# Fitting a nanobody to a DUF4440 domain

The surface this nanobody covers is a largely hydrophobic stretch of a DUF4440 domain-containing protein. Helices and strands supply aromatic and aliphatic side chains, a loop offers a leucine and backbone groups for hydrogen bonding, and a few glutamates add negative charge. Every structure and binding outcome here is a computer prediction, with nothing measured at the bench.

Target sequence: MTDAIKKLFEEYEKAFNALEVEKQVALFAEHFISAGPLGSIALGRDEFARMAGKAAQFYRSVGQTSVKILRMDETAISGEYSMVKVRWGATFAKTGNKLIEFDVTYFIQKTGPEPKIIMFIAHQDEERAMKELGLLG

Starting nanobody: EVQLQASGGGLVQAGGSLRLSCAASRSLFGDFVMGWYRQAPGKQRELVASIFGNGRKKYPDSVKGRFAISRDNAENTVYLQMNSLKPEDTAVYYCNTANILGISFWGQGTQVTVSS

Structure prediction before any mutation:
């Protein structure tokens, strides 16, 4: 794993734990793609900041206690781009601090003075989601 | 704990309409994207509508023009209006929501049966 990629995700983890929206969105390219099971959308940084601000208000209301990177694996695509698989772990007071794990794959552009996230893909394991809702025991 | 509860399914004749709703008793996450999937027996799950936090909506061609997704943020509820229903729309319908980090929740499904 390159030092620049490690530093990017250390900053992201720190900003998310502190619910510092402007620091979170600064790690993203001006335009990027969010993707997941519910589809994909191209976003600008300002629009993302507004959505992240709403999310931060919600996380405060449910008592976010921890957000950590549990595992991180970099695969170089080229000298200019990397793919980074991240497993996140989050806990909230209103869930009794149960650990919630989820996977996101990020695509990083390394061509500027600092690496930037240009796309992320939220993994969604149907079986895990159904177990979290009590649908599969 | 947060649960998503889908309701409004039932038996309807072809050409009819149904409105599905999915309410969260309490959401852990901002509403980055919400949507509906369906799954018929022996078939793969199909996304039929999504709505993003900026209001953008997406539909596959199979339902475009017939289905409409909307949300009520004050009630933590997403709706799916299904018009001009066809027997091919018969499936269990599931709602889903995901936050900005990709944490997502699935609701319990509701059965929709369209008779010819």
């Amino acid at each position: 794993m390159t030092d620049a990629i490690k530093k990017l995700f250390e900053e992201y983890e720190k900003a998310f734990n502190a619910l510092e929206v402007e620091k979170q969105v600064a790690l993203f390219a001006e335009h990027f793609i969010s993707a997941g099971p519910l589809g994909s959308i191209a976003l600008g940084r300002d629009e993302f900041a507004r959505m992240a601000g709403k999310a931060a208000q919600f996380y405060r209301s449910v008592g976010q206690t921890s957000v950590k990177i549990l595992r991180m694996d970099e695969t170089a695509i080229s000298g200019e781009y990397s793919m980074v698989k991240v497993r996140w772990g989050a806990t909230f007071a209103k869930t009794g601090n149960k650990l919630i794990e989820f996977d996101v794959t990020y695509f990083i552009q390394k061509t500027g003075p600092e690496p930037k996230i240009i796309m992320f893909i939220a993994h969604q394991d149907e079986e895990r989601a159904m177990k979290e809702l009590g649908l599969l025991g | 704990e947060v649960q998503l509860q889908a309701s409004g399914g039932g038996l309807v004749q072809a050409g009819g309409s149904l409105r599905l709703s999915c309410a969260a008793s309490r959401s852990l996450f901002g509403d980055f994207v919400m949507g509906w999937y369906r799954q018929a027996p022996g078939k793969q799950r199909e996304l039929v509508a999504s709505i993003f936090g900026n209001g953008r909506k997406k539909y596959p061609d199979s339902v475009k023009g017939r289905f409409a997704i909307s949300r009520d943020n004050a009630e933590n509820t997403v709706y799916l209006q299904m018009n001009s229903l066809k027997p091919e729309d018969t499936a269990v319908y599931y709602c889903n929501t995901a936050n900005i980090l990709g944490i997502s929740f699935w609701g319990q499904g509701t059965q929709v049966t369209v008779s010819s």

Residues are numbered sequentially along each chain, without an antibody numbering scheme. Each candidate is built on the running best and compared with it.

## 1. G30N and N99G

In a word, the prediction for G30N with N99G is worse, and by a lot. The binder's Gly30, in CDR1, only grazes the target's Ala55 and Phe58, while Asn99 in CDR3 hydrogen-bonds to target Tyr59. Glycine cannot supply that side-chain bond, but the candidate has no reliable docked structure, and either substitution could be responsible.

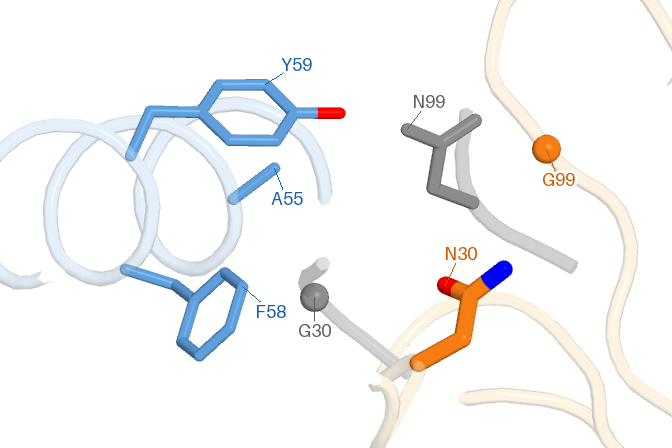
G30N and N99G overlaid on the earlier pose near Ala55, Phe58 and Tyr59, with old side chains gray, new ones orange and target residues blue. Each close-up shows one of several predicted models, with close polar atoms joined by dashes; a bond that most other predictions lack is treated as absent in the text.

## 2. D31F and K58S

D31F with K58S appears to boost predicted binding. Position 31 in CDR1 makes no lasting contact as either residue, and the CDR2 serine gives up the lysine's hydrogen bond to the backbone of target Ser40. The binder's Ile100 gains target Ala55, while its Ser50 stops packing against target Leu38. These contacts don't explain the improvement. Both substitutions enter the running best.

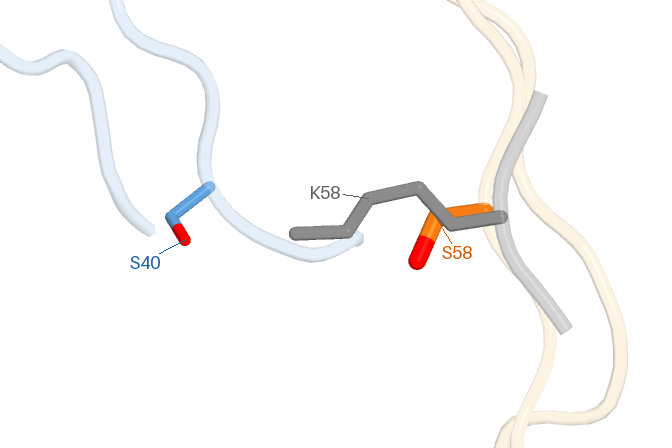
K58S beside the target's Ser40.

## 3. I103G

With I103G on the binder, predicted affinity falls sharply. The CDR3 isoleucine rests against the target's Phe92 and Phe102, whereas glycine only brushes Phe102. The binder's Trp106 also loses target Leu133. New contacts from binder Phe31 and Arg56 apparently cannot offset the lost hydrophobic packing in this setting.

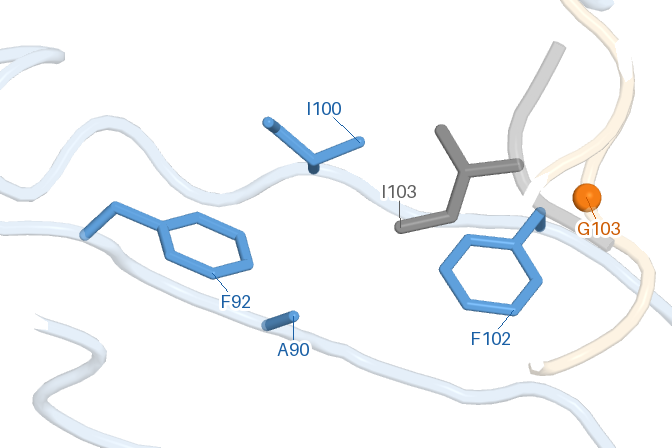
I103G with the target's Ala90, Phe92, Ile100 and Phe102.

## 4. G35R and F52W

It seems that G35R and F52W together are highly unfavorable to modelled binding. The binder's Gly35 sits at the edge of target Leu38, and Phe52 in CDR2 lies along target Gly39, Ser40 and Ile41. Both replacements are larger, so crowding is plausible, though no dependable pose emerges to show it.

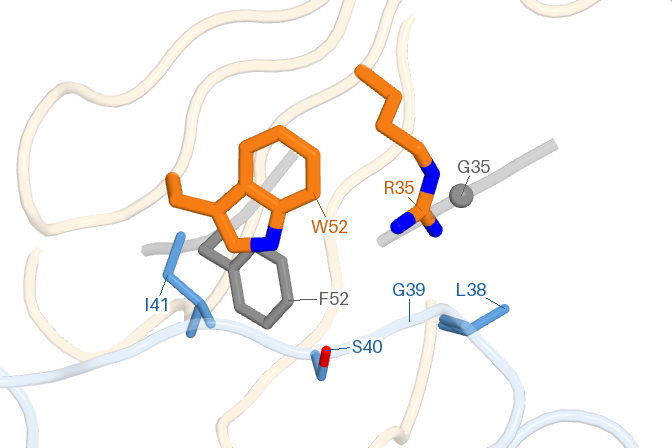
F52W and G35R by the target's Leu38, Gly39, Ser40 and Ile41.

## 5. S50D and I100T

The computed verdict on S50D with I100T is much worse. The binder's Ser50 hydrogen-bonds to the backbone of target Leu38, and its Ile100 nestles among target Phe16, Phe48, Ala52 and Ala55. Both substitutions put more polar groups into greasy surroundings, which may be why the candidate finds no convincing placement.

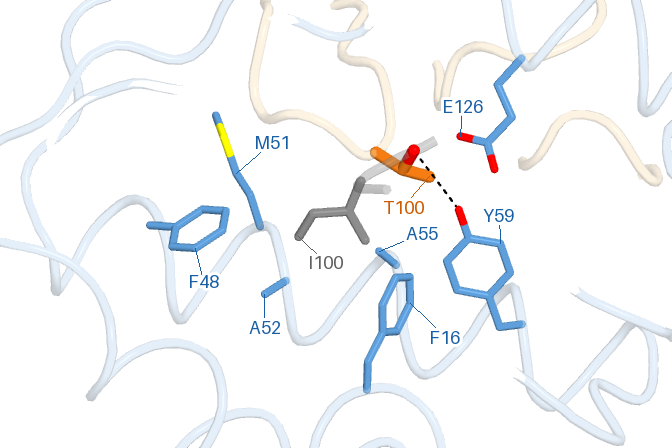
I100T among the target's Phe16, Phe48, Met51, Ala52 and Ala55.

## 6. L28F and G102K

L28F with G102K appears to compromise predicted binding severely. The binder's Leu28 skims target Phe58, and its Gly102 skims target Phe102 and Ala122. Light contact need not mean spare room, especially for a long, charged lysine. With the docking uncertain, the cause stays open.

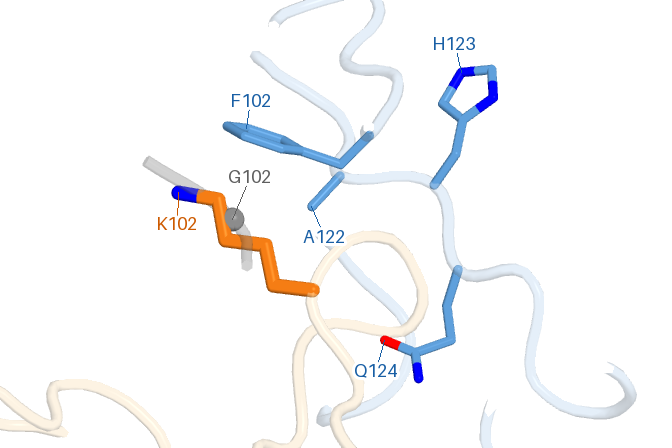
G102K overlaid on the earlier pose near the target's Phe102, Ala122, His123 and Gln124.

## 7. N54A

Put N54A on the binder, and expected affinity decreases. The CDR2 asparagine hydrogen-bonds to the target's Glu47. Alanine still touches the glutamate but has no side-chain donor, a likely reason for the drop. The binder's Ile100 also loses target Ala55.

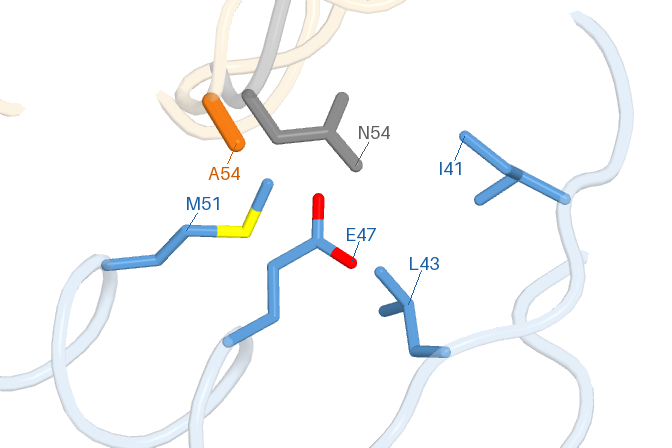
N54A with the target's Ile41, Leu43, Glu47 and Met51.

## 8. L101W

Placed in the running best, L101W seems unfavorable to predicted binding. The CDR3 leucine fits against target Phe16, Val67 and Phe102. Tryptophan keeps Phe16 but trades the others for Leu19, Gln24, Ala55, Ala56 and Tyr59, and binder Ile100 loses Ala55. The larger ring touches more, yet apparently fits the leucine's niche less well.

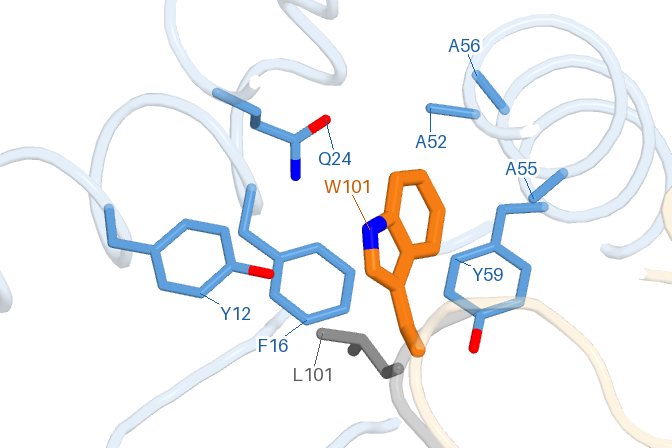
L101W near the target's Tyr12, Phe16, Gln24, Ala55, Ala56 and Tyr59.

## 9. S27G and G53R

Summed up, S27G with G53R is predicted to be far worse. Glycine at 27 loosens the serine's contact with target Phe58. Arginine at 53 packs against target Met51 and Lys54, bringing two positive charges together. Despite new packing elsewhere, binder Asn54 loses its bond to Glu47 and binder Leu101 loses Phe102. Repulsion may contribute, but neither substitution is tested alone.

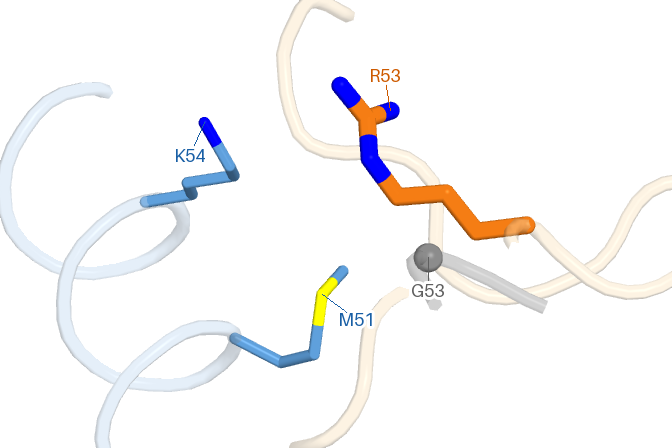
G53R beside the target's Met51 and Lys54.

## 10. L28T and A98P

In the model, L28T with A98P appears to damage binding badly. The binder's Leu28 and Ala98 make only glancing contact with target Phe58 and Leu38, respectively. Proline could distort the base of CDR3, but that is a guess without a trustworthy pose.

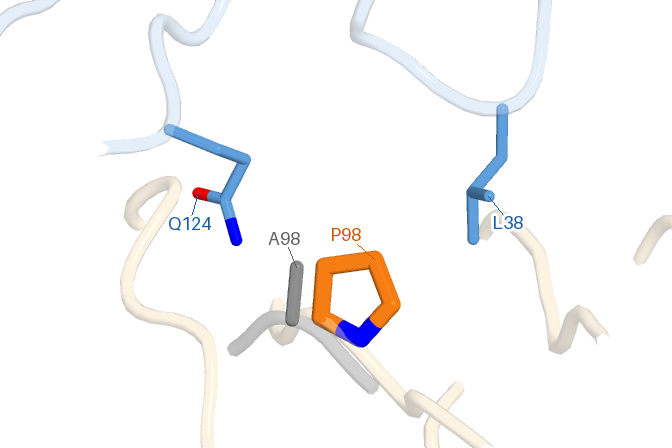
A98P near the target's Leu38 and Gln124.

## 11. N54S

With N54S, computed affinity drops far below the running best, and no reliable complex forms. Serine is polar but shorter than asparagine, and may not reach the target's Glu47. Both replacements suggest that asparagine suits this spot, though the contacts don't explain why serine fares worse than alanine.

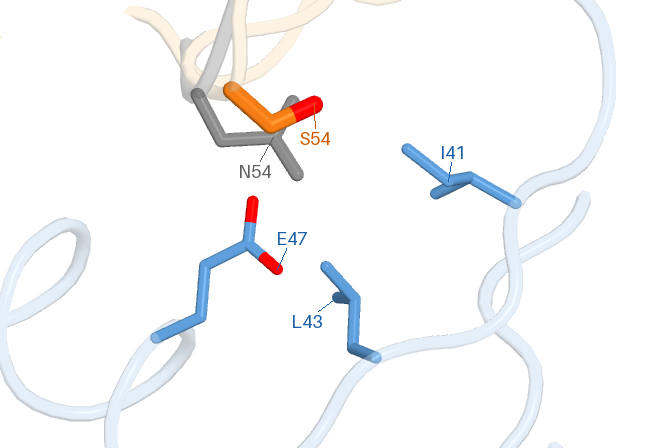
N54S with the target's Ile41, Leu43 and Glu47.

## 12. N99S

It seems that N99S is unfavorable to modelled binding. Serine keeps the asparagine's hydrogen bond to target Tyr59 and adds packing there, while binder Ser50 regains packing on Leu38. Nothing in these contacts accounts for the decline.

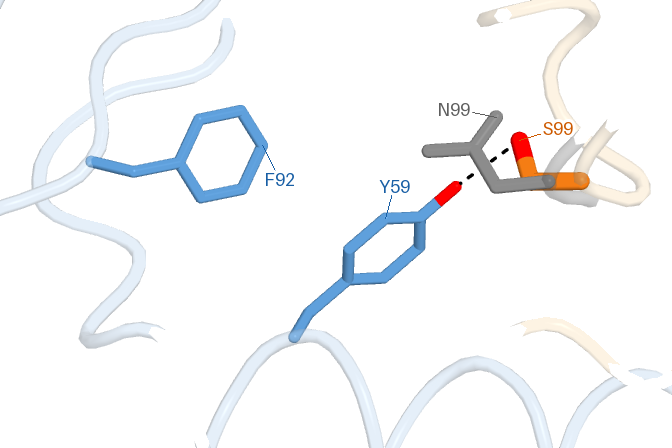
N99S near the target's Tyr59 and Phe92.

## 13. G35R and S50D

My short summary of the prediction for G35R with S50D is much worse. The binder's Gly35 borders target Leu38 and its Ser50 bonds to that residue's backbone, so two charges arrive beside a hydrophobic side chain. No credible pose results. Each has now fared poorly in two pairings, but neither is isolated.

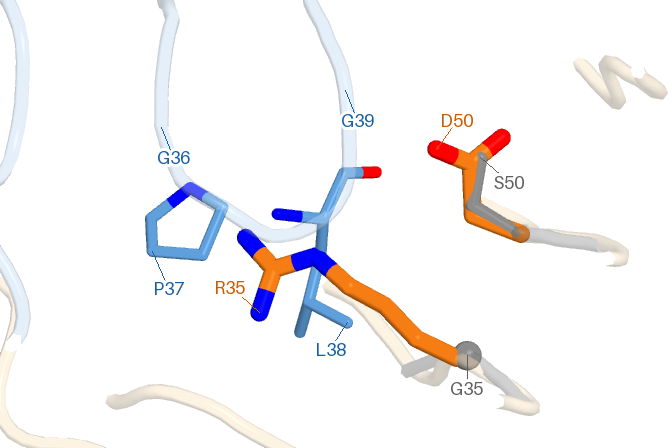
G35R and S50D overlaid on the earlier pose by the target's Gly36, Pro37, Leu38 and Gly39.

## 14. N96V

N96V appears to strengthen predicted binding. Both residues, at the base of CDR3, pack against target Leu38, and nonpolar valine is probably the better partner for a leucine. Binder Ser50 regains packing there and Ser104 gains a backbone hydrogen bond with target Arg128, while binder Phe52 and Ile100 lose Gly39 and Ala55, respectively. N96V joins the running best.

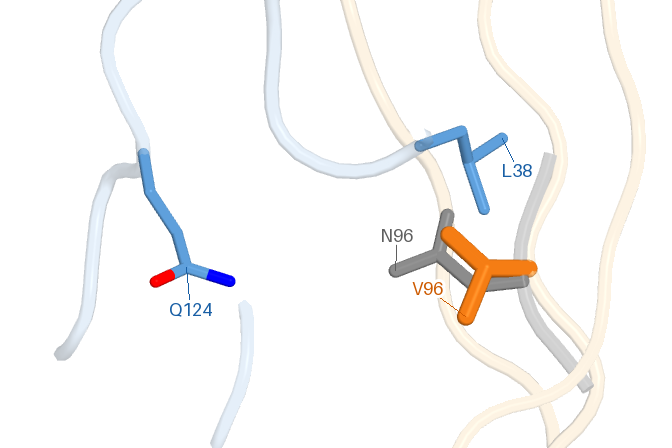
N96V beside the target's Leu38 and Gln124.

## 15. V33A and I103G

With V33A and I103G on the binder, predicted affinity increases. Alanine in CDR1 keeps the valine's contact with target Leu38, and Gly103 again gives up most of the isoleucine's aromatic packing. Binder Phe31 gains target Lys54 and Ala55, and Phe32 gains Phe120, while Asn54 loses Met51.

I103G alone was very costly in candidate 3, before Val96 was present. Perhaps the changes around Leu38 let CDR1 settle differently, making the isoleucine dispensable. Both substitutions are carried forward.

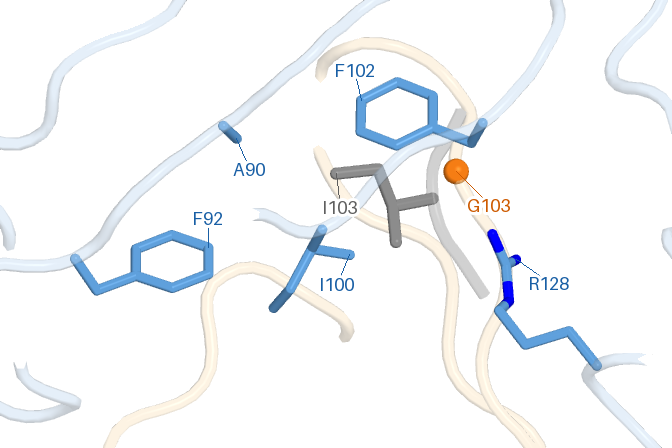
I103G with the target's Ala90, Phe92, Ile100, Phe102 and Arg128.

## 16. N99W and L101W

In the running best, N99W with L101W seems detrimental to computed binding. Asn99 now only brushes target Phe102, and its replacement packs against Tyr59. Trp101 keeps target Phe16 but leaves the leucine's other partners, Tyr12, Val67, Trp88 and Phe102, for neighbors including Phe28 and Phe48. The pose shifts, and binder Phe32 loses Phe48 and Phe120. As in candidate 8, tryptophan may be too bulky.

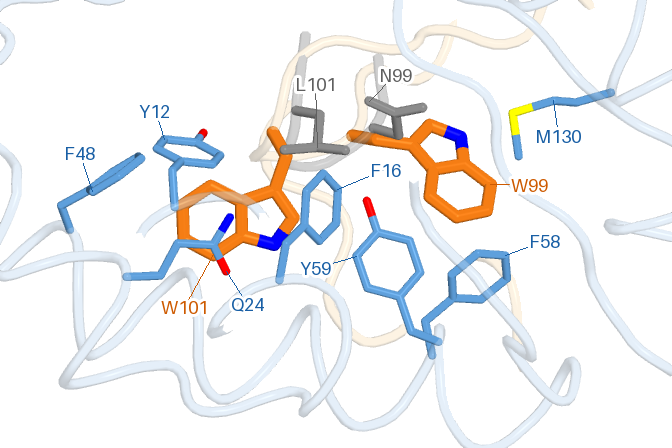
L101W and N99W near the target's Tyr12, Phe16, Gln24, Phe48, Phe58 and Tyr59.

## 17. G103P and F105T

The forecast for G103P with F105T is far worse. The binder's Gly103 lightly touches target Phe102, and its Phe105 covers target Ile100. Restricting the backbone or removing the aromatic ring could each hurt, but no firm pose is available to distinguish them.

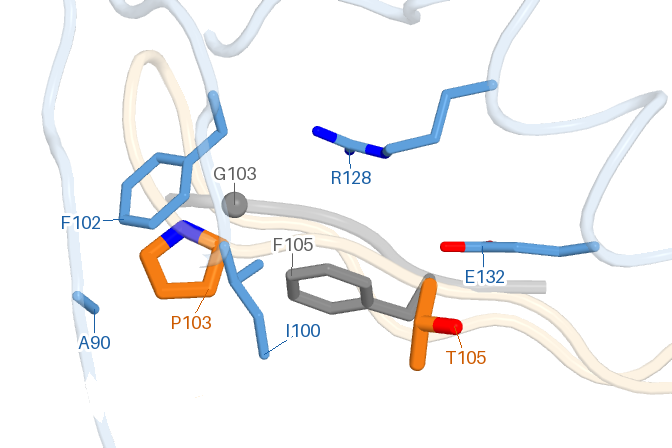
G103P and F105T overlaid on the earlier pose near the target's Ile100, Phe102, Arg128 and Glu132.

## What this target wants

The overall best is candidate 15, carrying D31F, V33A, K58S, N96V and I103G. It is predicted to bind far better than the starting nanobody, with a confidently modelled interface.

Final nanobody: EVQLQASGGGLVQAGGSLRLSCAASRSLFGFFAMGWYRQAPGKQRELVASIFGNGRKSYPDSVKGRFAISRDNAENTVYLQMNSLKPEDTAVYYCVTANILGGSFWGQGTQVTVSS

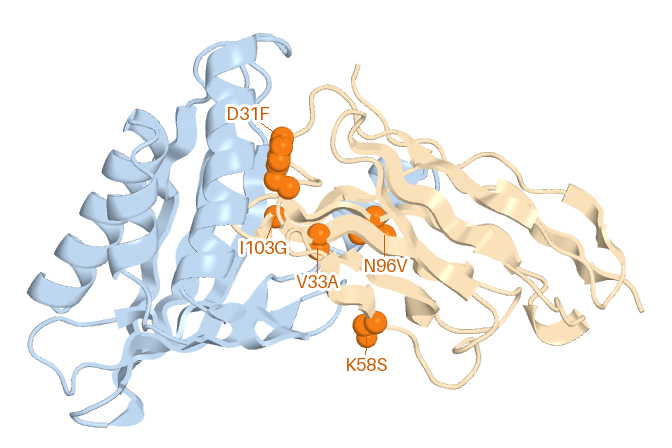
The final complex, with the target pale blue, the binder pale orange and side chains that differ from the start as orange spheres.

The predictions favor hydrophobic side chains of the right size. The binder's Leu101 fits among target Tyr12, Phe16, Val67, Trp88 and Phe102, and its Ile100 meets Phe48, Met51 and Ala52. Binder Phe31 and Phe32 cover the patches around Phe58 and Phe48, while Phe105 and Trp106 rest on target Ile100 and Leu133, respectively. Target Leu38 suits compact nonpolar neighbors, supplied by binder Ala33, Leu47 and Val96.

The modelled polar anchors are binder Asn54 to target Glu47, Arg45 to Glu126, and Tyr37 and Ser50 to the backbones of Pro37 and Leu38. Of these, only Asn54 is tested alone.

The predictions argue against tryptophan at binder position 101, alanine or serine at 54, and serine at 99. On weaker evidence from paired substitutions, they also discourage charges beside target Leu38, positive charge near target Lys54, and proline in CDR3. Binder position 103 depends on context, with glycine favored only in the company of Ala33 and Val96.